# A minibinder along the sheet edge of SecB

The starting design was a 69-residue minibinder modelled against an exposed β-strand of its target, the protein-export chaperone SecB from Alphaproteobacteria. Nothing was measured at the bench: all structures and changes in binding were computed.

Target sequence: MTDATPDIDQPTSQPGAEPKTPMIRVLAQFAKDLSFENPSILSAQQGTQSPEIELGIDVRVDPGSPQEGIFSVDLRLSAKAKRQDAVVFIIELIYTGIFQLQDARQQDIEPMLLVECPRLLFPFARRVIAEITREGGHPPLLIDPIDFVGLYRQQLSSQRSSPGAEPALSA

Starting binder: NKLEYPEMQIKIFITKDLKKAEEMYKEFEKQIEEEASDDPNVKERNILLKIIKDGDDYVVLAMTRVKLN

Predicted structure:
Amino acid sequence: MTDATPDIDQPTSQPGAEPKTPMIRVLAQFAKDLSFENPSILSAQQGTQSPEIELGIDVRVDPGSPQEGIFSVDLRLSAKAKRQDAVVFIIELIYTGIFQLQDARQQDIEPMLLVECPRLLFPFARRVIAEITREGGHPPLLIDPIDFVGLYRQQLSSQRSSPGAEPALSA
Amino acid sequence: NKLEYPEMQIKIFITKDLKKAEEMYKEFEKQIEEEASDDPNVKERNILLKIIKDGDDYVVLAMTRVKLN
Repeated sequence: MTDATPDIDQPTSQPGAEPKTPMIRVLAQFAKDLSFENPSILSAQQGTQSPEIELGIDVRVDPGSPQEGIFSVDLRLSAKAKRQDAVVFIIELIYTGIFQLQDARQQDIEPMLLVECPRLLFPFARRVIAEITREGGHPPLLIDPIDFVGLYRQQLSSQRSSPGAEPALSA
Repeated sequence: NKLEYPEMQIKIFITKDLKKAEEMYKEFEKQIEEEASDDPNVKERNILLKIIKDGDDYVVLAMTRVKLN
């Protein structure tokens, strides 16, 4: 009999209803800046091959009114579509959210602002990019979802995976 | 008890081409050096820069945290 029971996610001793859970309120969101270069009209729609997308993402947090827990989070998406060396289009969008963090502890600040906030903005920014590329005469560009949580967790795991562990033969 | 709110930034570049990822790694490194020039308002910098392989993608990840005086 093999017992392959996965690790059961054991709850730590969780406080009752007294401890507050960190919360994010979205006070506002908007496109802060948008630029679109569309040279493909000159190249007359070359081929049926999907262009290669080079995607850049930049999340920047501006502490607006930190004593009130209010921050500006800019999600910058940069997409360059190419066929071989020919640029099909270039789009750059800064999509901004104004957020209020409630009941956040110091250890909550970074994941809330660098992970959760951009996660909340991303679908809207993605929609703007799709609409603008469609208006440019292209099939709408739907950027795949970005796993902000997974990337953040990989960074934490990378800090714990030290090469140079003791040799297995140490007695 | 006072919460600290450092300036924070995360940059991500995703490509299937390792050479482009290495180029972007160097571009991020250059940007970080330019931002780290002597600024008397900066108390502390915490920087991470690396390339991650995620399936067929290469992900260049930079994180910076800057505390101001």

The binder's first strand extended the target's sheet, with Met8, Ile10, Ile12 and Ile14 making backbone hydrogen bonds to SecB Val61, Val59, Ile57 and Leu55, respectively. Its N-terminal loop lay near target Phe71 and Ile109, while its second and third strands met the target helix bearing Gln154 and Gln155. Binder Lys20 and Arg65 formed salt bridges with target Glu54 and Glu110.

Each round made substitutions in the current lead, the best binder up to that point, and was judged against it.

## The N-terminal loop and its neighbours

Round 1 made L3V, shortening a leucine that rested on target Arg105 and Gln106. Predicted binding was essentially unchanged, and the starting design stayed. The valine reached target Phe71, but binder Tyr5 left Phe71 and Pro66, and binder Glu4 lost its backbone hydrogen bond to Gln106, suggesting an even trade.

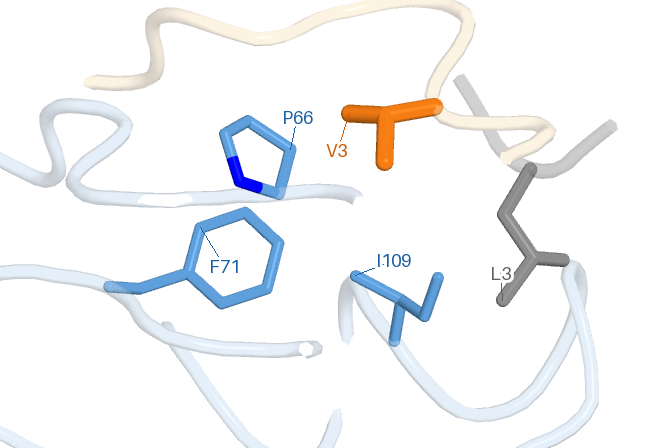
L3V near target Pro66, Phe71 and Ile109, with the old binder overlaid on the new pose, the old side chain gray, the new one orange and target residues blue. Each close-up shows one of several predicted models, with close polar atoms joined by dashes; the discussion ignores those that don't recur across predictions.

In round 2, Y5L replaced the ring lying against target Pro66, Phe71 and Ile109. This made little difference to predicted binding and was not kept. In a shifted pose, the leucine met target Val61, Asp62, Pro63 and Phe71, while binder Met8 lost its backbone pairing with Val61. Gains in the loop may have been offset by fraying of the strand.

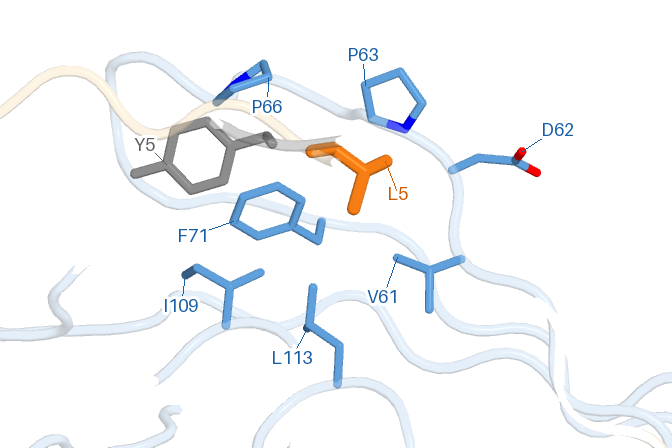
Y5L among target Val61, Pro63, Pro66, Phe71 and Ile109.

Round 3 combined E7Y, at a glutamate grazing target Val61 and Pro63, with N46Q, at a second-strand asparagine without steady contact. The pair was predicted to boost binding and became the current lead. Both new residues only brushed SecB, but the loop rearranged: binder Lys2 took over the backbone hydrogen bond to target Gln106, and Leu3 settled on target Phe71 and Ile109. Removing a negative charge near target Asp62 may have helped, although neither substitution was tested alone.

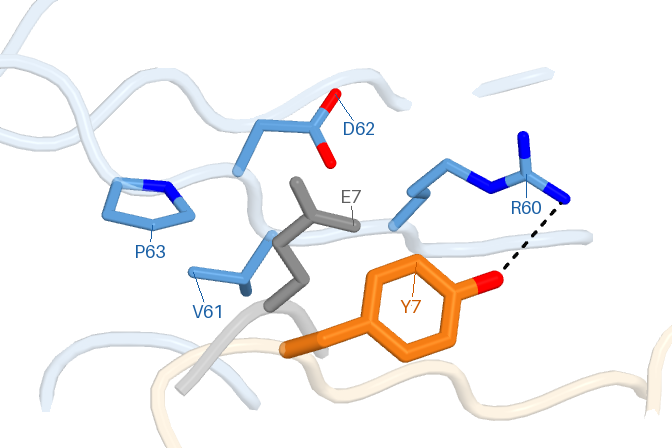
E7Y beside target Arg60, Val61, Asp62 and Pro63.

## The sheet face against the target helix

Round 4 introduced I12F, E44T and Q46L. Binder Ile12 had nestled against target Ile57 and Leu151, Glu44 had no lasting contact, and Gln46 skimmed target Gln159. Predicted binding was reduced, and the set was dropped. The phenylalanine kept the old contacts and added target Phe148, the other new residues made no steady contact, and binder Arg65 lost a hydrogen bond to target Gln155. The ring may have been too bulky, though its effect was not isolated.

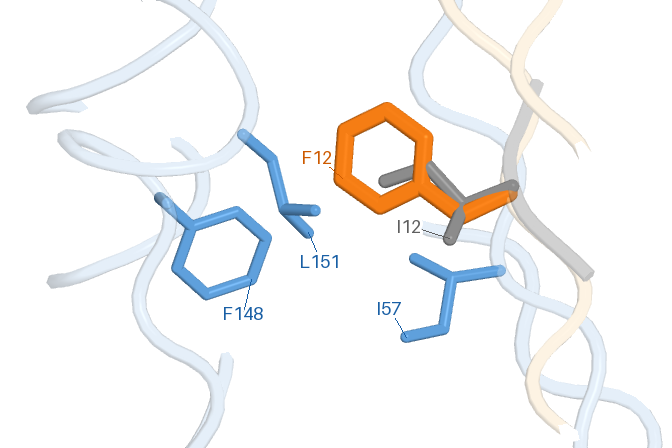
I12F with target Ile57, Phe148 and Leu151.

L48S, in round 5, removed a leucine leaning on target Gln155 and Ser158. Predicted binding held about level, so the lead stood. The pose shifted and the serine hydrogen-bonded to Gln155, while binder Arg65 lost its bond there. This polar patch seemed to accept either packing or hydrogen bonding.

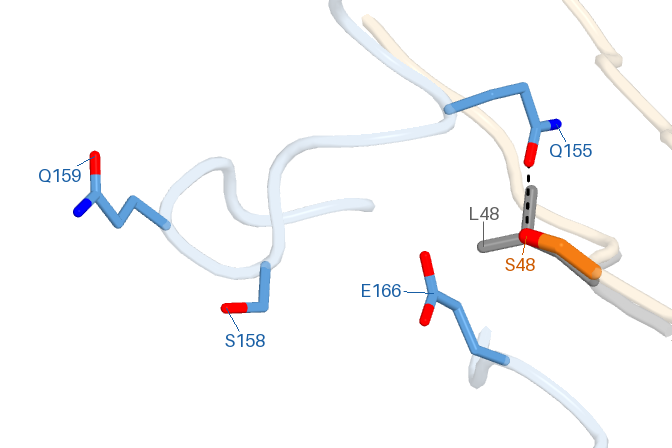
L48S near target Gln155, Ser158, Gln159 and Glu166.

## The first strand and its flanking contacts

Round 6 paired Y7D with M8I. Binder Tyr7 had lightly touched target Val61 and Asp62, whereas Met8 reached among target Val61, Glu110, Leu113 and Leu114. The combination was predicted to diminish binding and was discarded. The pose moved, the aspartate made no steady contact, and the isoleucine lost Leu113 and Val61, including the backbone pairing. A shorter, branched side chain probably filled this site less well, and the restored negative charge may have added to the cost.

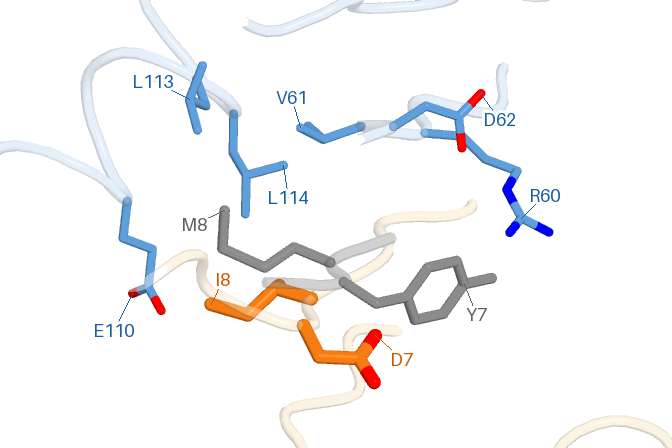
M8I and Y7D with target Val61, Asp62, Glu110, Leu113 and Leu114.

Round 7 tried M8I alongside Q9E and K50T. Next to the well-packed Met8, binder Gln9 had hydrogen-bonded to target Asp58 and Arg60; on the second strand, Lys50 had bonded to target Ser158. Predicted binding was sharply reduced, and the lead was retained. The isoleucine kept its backbone pairing but again failed to pack against target Val61 and Leu113. The hydrogen bonds from positions 9 and 50 disappeared, and the new glutamate sat near the like-charged Asp58. Several losses may have accumulated, with no single cause established.

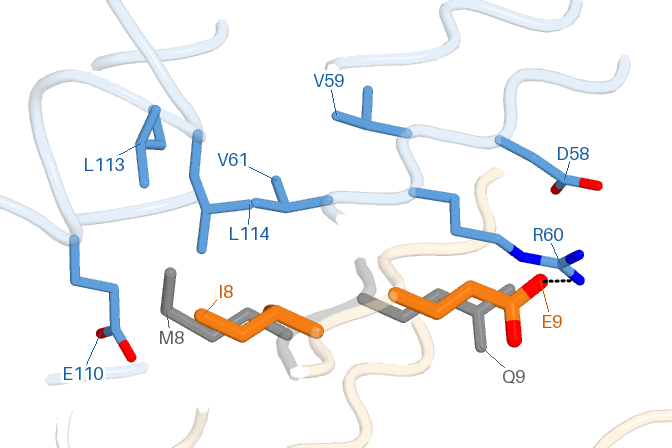
M8I and Q9E with target Asp58, Arg60, Val61, Leu113 and Leu114.

In round 8, P6F and M8Y put aromatic rings in place of the proline on target Pro63 and the methionine that reached target Leu113. These were predicted to diminish binding greatly and were set aside. In a shifted pose, the phenylalanine only grazed target Asp62 and Pro63, the tyrosine missed Leu113, and binder Lys2 lost its bond to target Gln106. Both replacements for Met8 thus lost Leu113, suggesting that a long, flexible chain suited the site, although neither was made alone.

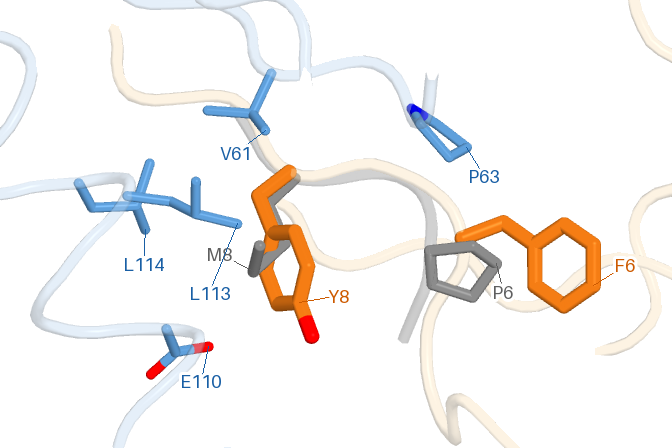
M8Y and P6F near target Val61, Pro63, Glu110, Leu113 and Leu114.

## The first and third strands

Round 9 brought together Y7M, V59A and R65Q. The binder's Tyr7 had brushed target Val61 and Asp62, and its own Val59 had brushed target Leu151; Arg65 had linked target Glu110 and Gln155. Predicted binding fell steeply, leaving the lead in place. The variant could not be positioned reliably on SecB, so no new contacts could explain the result.

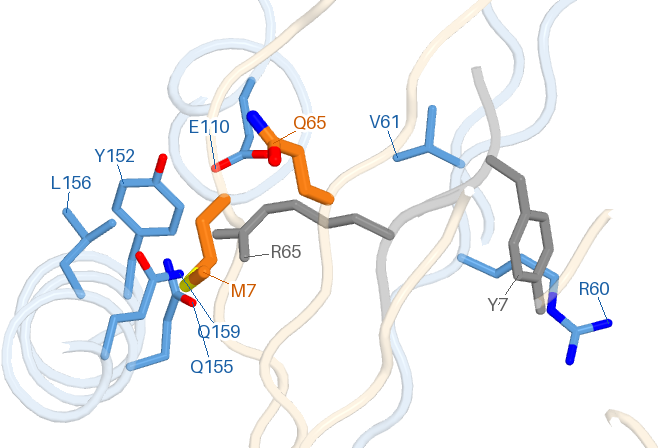
R65Q and Y7M, with the variant overlaid on the earlier pose, near target Val61, Glu110, Tyr152 and Gln155.

Round 10 applied Q9E, K11R and L61N. Binder Gln9 had bonded to target Asp58 and Arg60, Lys11 had skirted target Ile57 and Asp58, and Leu61 had lain against target Gln154 and Gln155. The trio was predicted to diminish binding severely and was not retained. Its pose was too uncertain to interpret. Asparagine is more polar than leucine and less suited to strands, so it might have unsettled the sheet, but this remained conjecture.

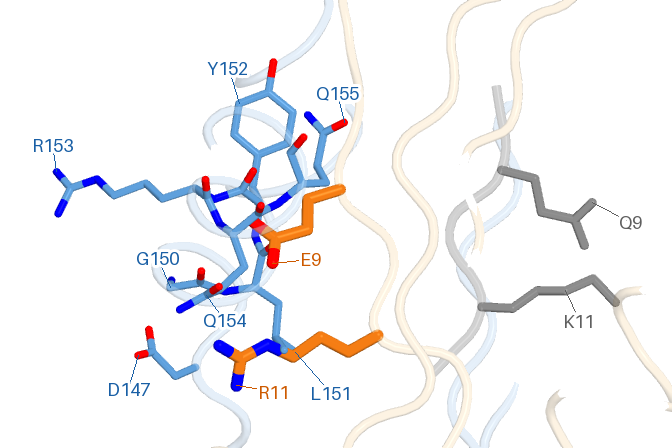
Q9E and K11R, with the variant overlaid on the earlier pose and target Asp147, Leu151, Gln154 and Gln155 drawn.

Round 11 tested R65L alone, removing the salt bridge to target Glu110 and the hydrogen bond to Gln155. Predicted binding was about the same, and the lead kept its arginine. The binder adopted a different pose, with the leucine against target Tyr152. Hydrophobic packing in that arrangement may have compensated for the polar bonds.

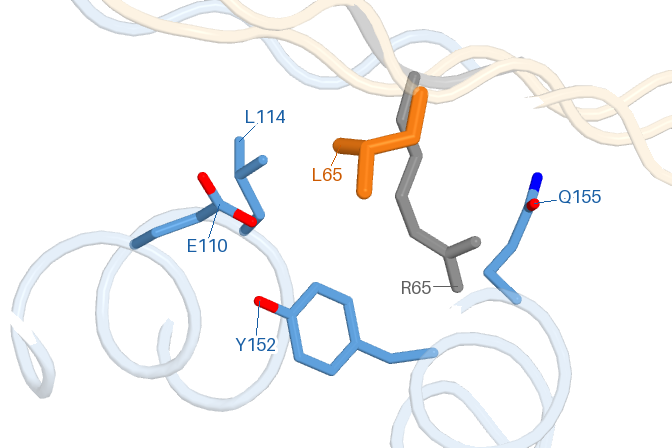
R65L with target Glu110, Leu114, Tyr152 and Gln155, the old binder overlaid on the new pose.

In round 12, I10M changed a residue that paired with the backbone of target Val59 and touched target Leu114. Predicted binding improved, and this variant became the current lead. The methionine preserved the backbone pairing but showed no steady packing, so the contacts did not explain the gain. Its flexibility may simply have eased the fit.

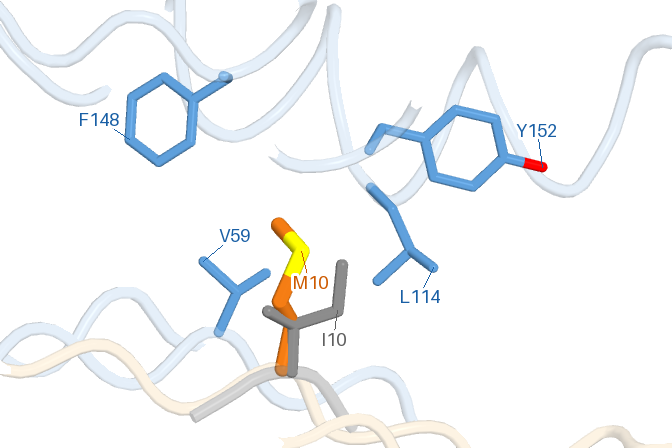
I10M among target Val59, Leu114, Phe148 and Tyr152.

## The loop and the acidic patches

Round 13 combined N1S, L3Y and R65Y. Binder Asn1 had made a backbone hydrogen bond with target Pro66 and touched Ile109, Leu3 had covered target Phe71 and Ile109, and Arg65 had held target Glu110 and Gln155. Predicted binding was reduced, and none was carried forward. As the pose shifted, the serine merely grazed target Gln67, while Tyr3 traded Phe71 for target Gly69 and the Ala104 backbone. Binder Tyr65 hydrogen-bonded to Glu110, and Lys2 released target Gln106. The new contacts apparently did not repay the lost ones.

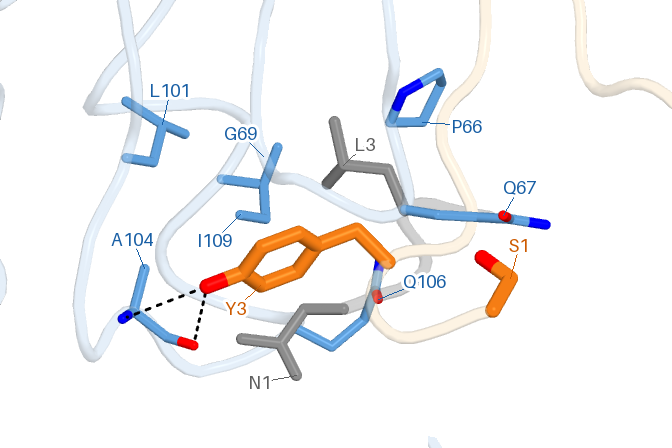
L3Y and N1S near target Pro66, Gln67, Gly69, Ala104 and Ile109, the old binder overlaid on the new pose.

Round 14 isolated Q9E, at a glutamine now hydrogen-bonded to target Asp58 and resting on Arg60. Predicted binding scarcely moved, and the glutamine stayed. The glutamate lay close to Asp58, but binder Lys11 gained a salt bridge to that aspartate, perhaps offsetting the repulsion. Although the lead had since changed, this suggested that Q9E alone did not account for the large losses in rounds 7 and 10.

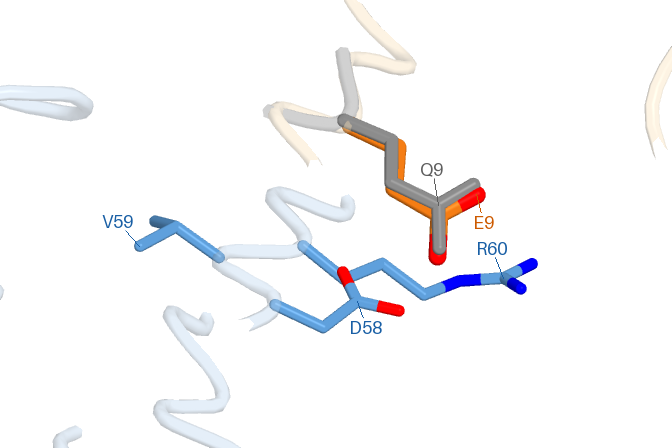
Q9E opposite target Asp58, Val59 and Arg60.

## The target's C-terminal tail

Round 15 made I47T, at a second-strand isoleucine packed against target Leu169. The substitution was predicted to diminish binding, so the lead stood. The threonine had no stable contact, and binder Arg65 lost its bond to target Gln155. Losing a hydrophobic partner for Leu169 plausibly outweighed the contacts gained with target Tyr152 and Gln154.

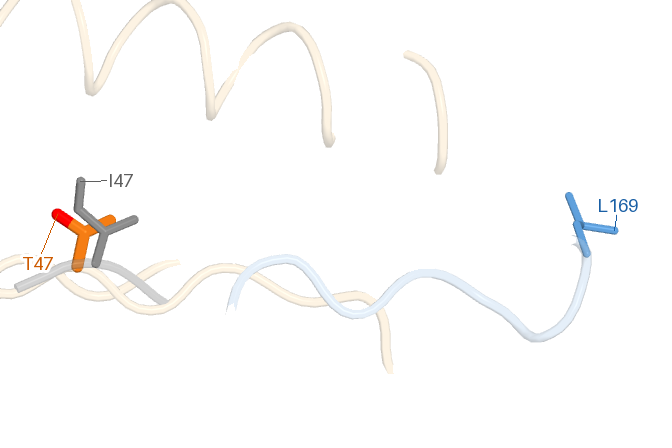
I47T beside target Leu169.

Round 16 joined Q9F to the helix substitutions I32V and E33M. Binder Gln9 had engaged target Asp58 and Arg60, while Ile32 had pressed on target Leu169 and Glu33 had just reached it. Predicted binding was greatly reduced, and the variant was dropped. The phenylalanine lay on Arg60 without bonding to Asp58, the valine lost Leu169, and the methionine only brushed it. Either the lost polar contact or the looser hold on the tail could have contributed.

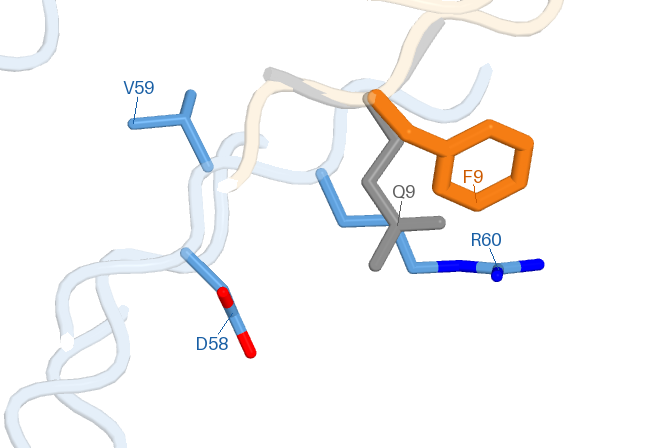
Q9F opposite target Asp58, Val59 and Arg60.

Round 17 combined I47T with I51L and I52F. Binder Ile47 had contacted target Leu169, Ile51 had no regular partner on SecB, and Ile52 had rested on target Gln154. Together they were predicted to boost binding, and all were adopted. The threonine again lost Leu169, but Leu51 now packed against it, and Phe52 maintained the contact with Gln154. Since I47T alone had been unfavourable, the gain probably came from one or both of its companions, through renewed packing on the tail or a broader surface against the helix.

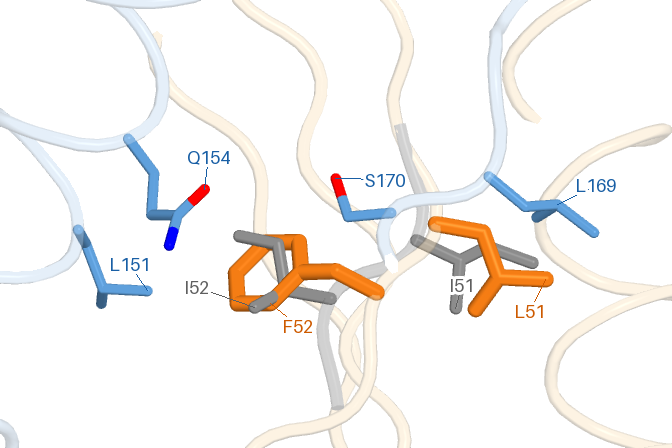
I52F and I51L with target Leu151, Gln154, Leu169 and Ser170.

## The interface as a whole

The best design overall came from round 17 and carried E7Y, I10M, N46Q, I47T, I51L and I52F. Its predicted binding was greatly improved over the start, and its interface was modelled with confidence.

Final binder: NKLEYPYMQMKIFITKDLKKAEEMYKEFEKQIEEEASDDPNVKERQTLLKLFKDGDDYVVLAMTRVKLN

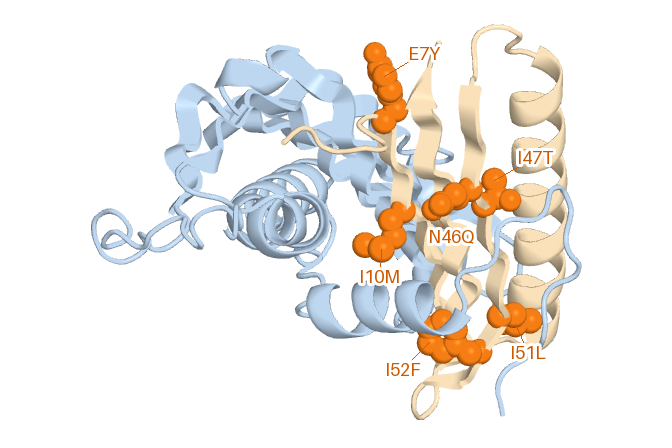
The final complex, with the target pale blue, the binder pale orange and side chains that differ from the start as orange spheres.

Against SecB, the predictions favoured a binder strand paired with the target's Leu55 to Val61 edge through positions 8, 10, 12 and 14. Methionine was preferred to isoleucine at binder position 10, and combined substitutions pointed to flexible Met8 and moderately sized Ile12 for the hydrophobic surface beside that edge. Around this strand, the favoured designs held the N-terminal loop against target Phe71, Gln106 and Ile109, laid binder Leu61 and Met63 against the target's Gln155 helix, and offered target Leu169 an aliphatic partner from position 47 or 51.

Binder positions 3, 5, 9, 48 and 65 each tolerated a single substitution, sometimes with a change of pose, though the best design kept polar Gln9 and charged Arg65 opposite target Asp58 and Glu110. The predictions argued against leaving target Leu169 without close hydrophobic packing. With less certainty, because the changes came in groups, they also disfavoured branched or aromatic residues at binder position 8, bulky rings at 6, 9 and 12, and smaller or more polar residues at 59 and 61.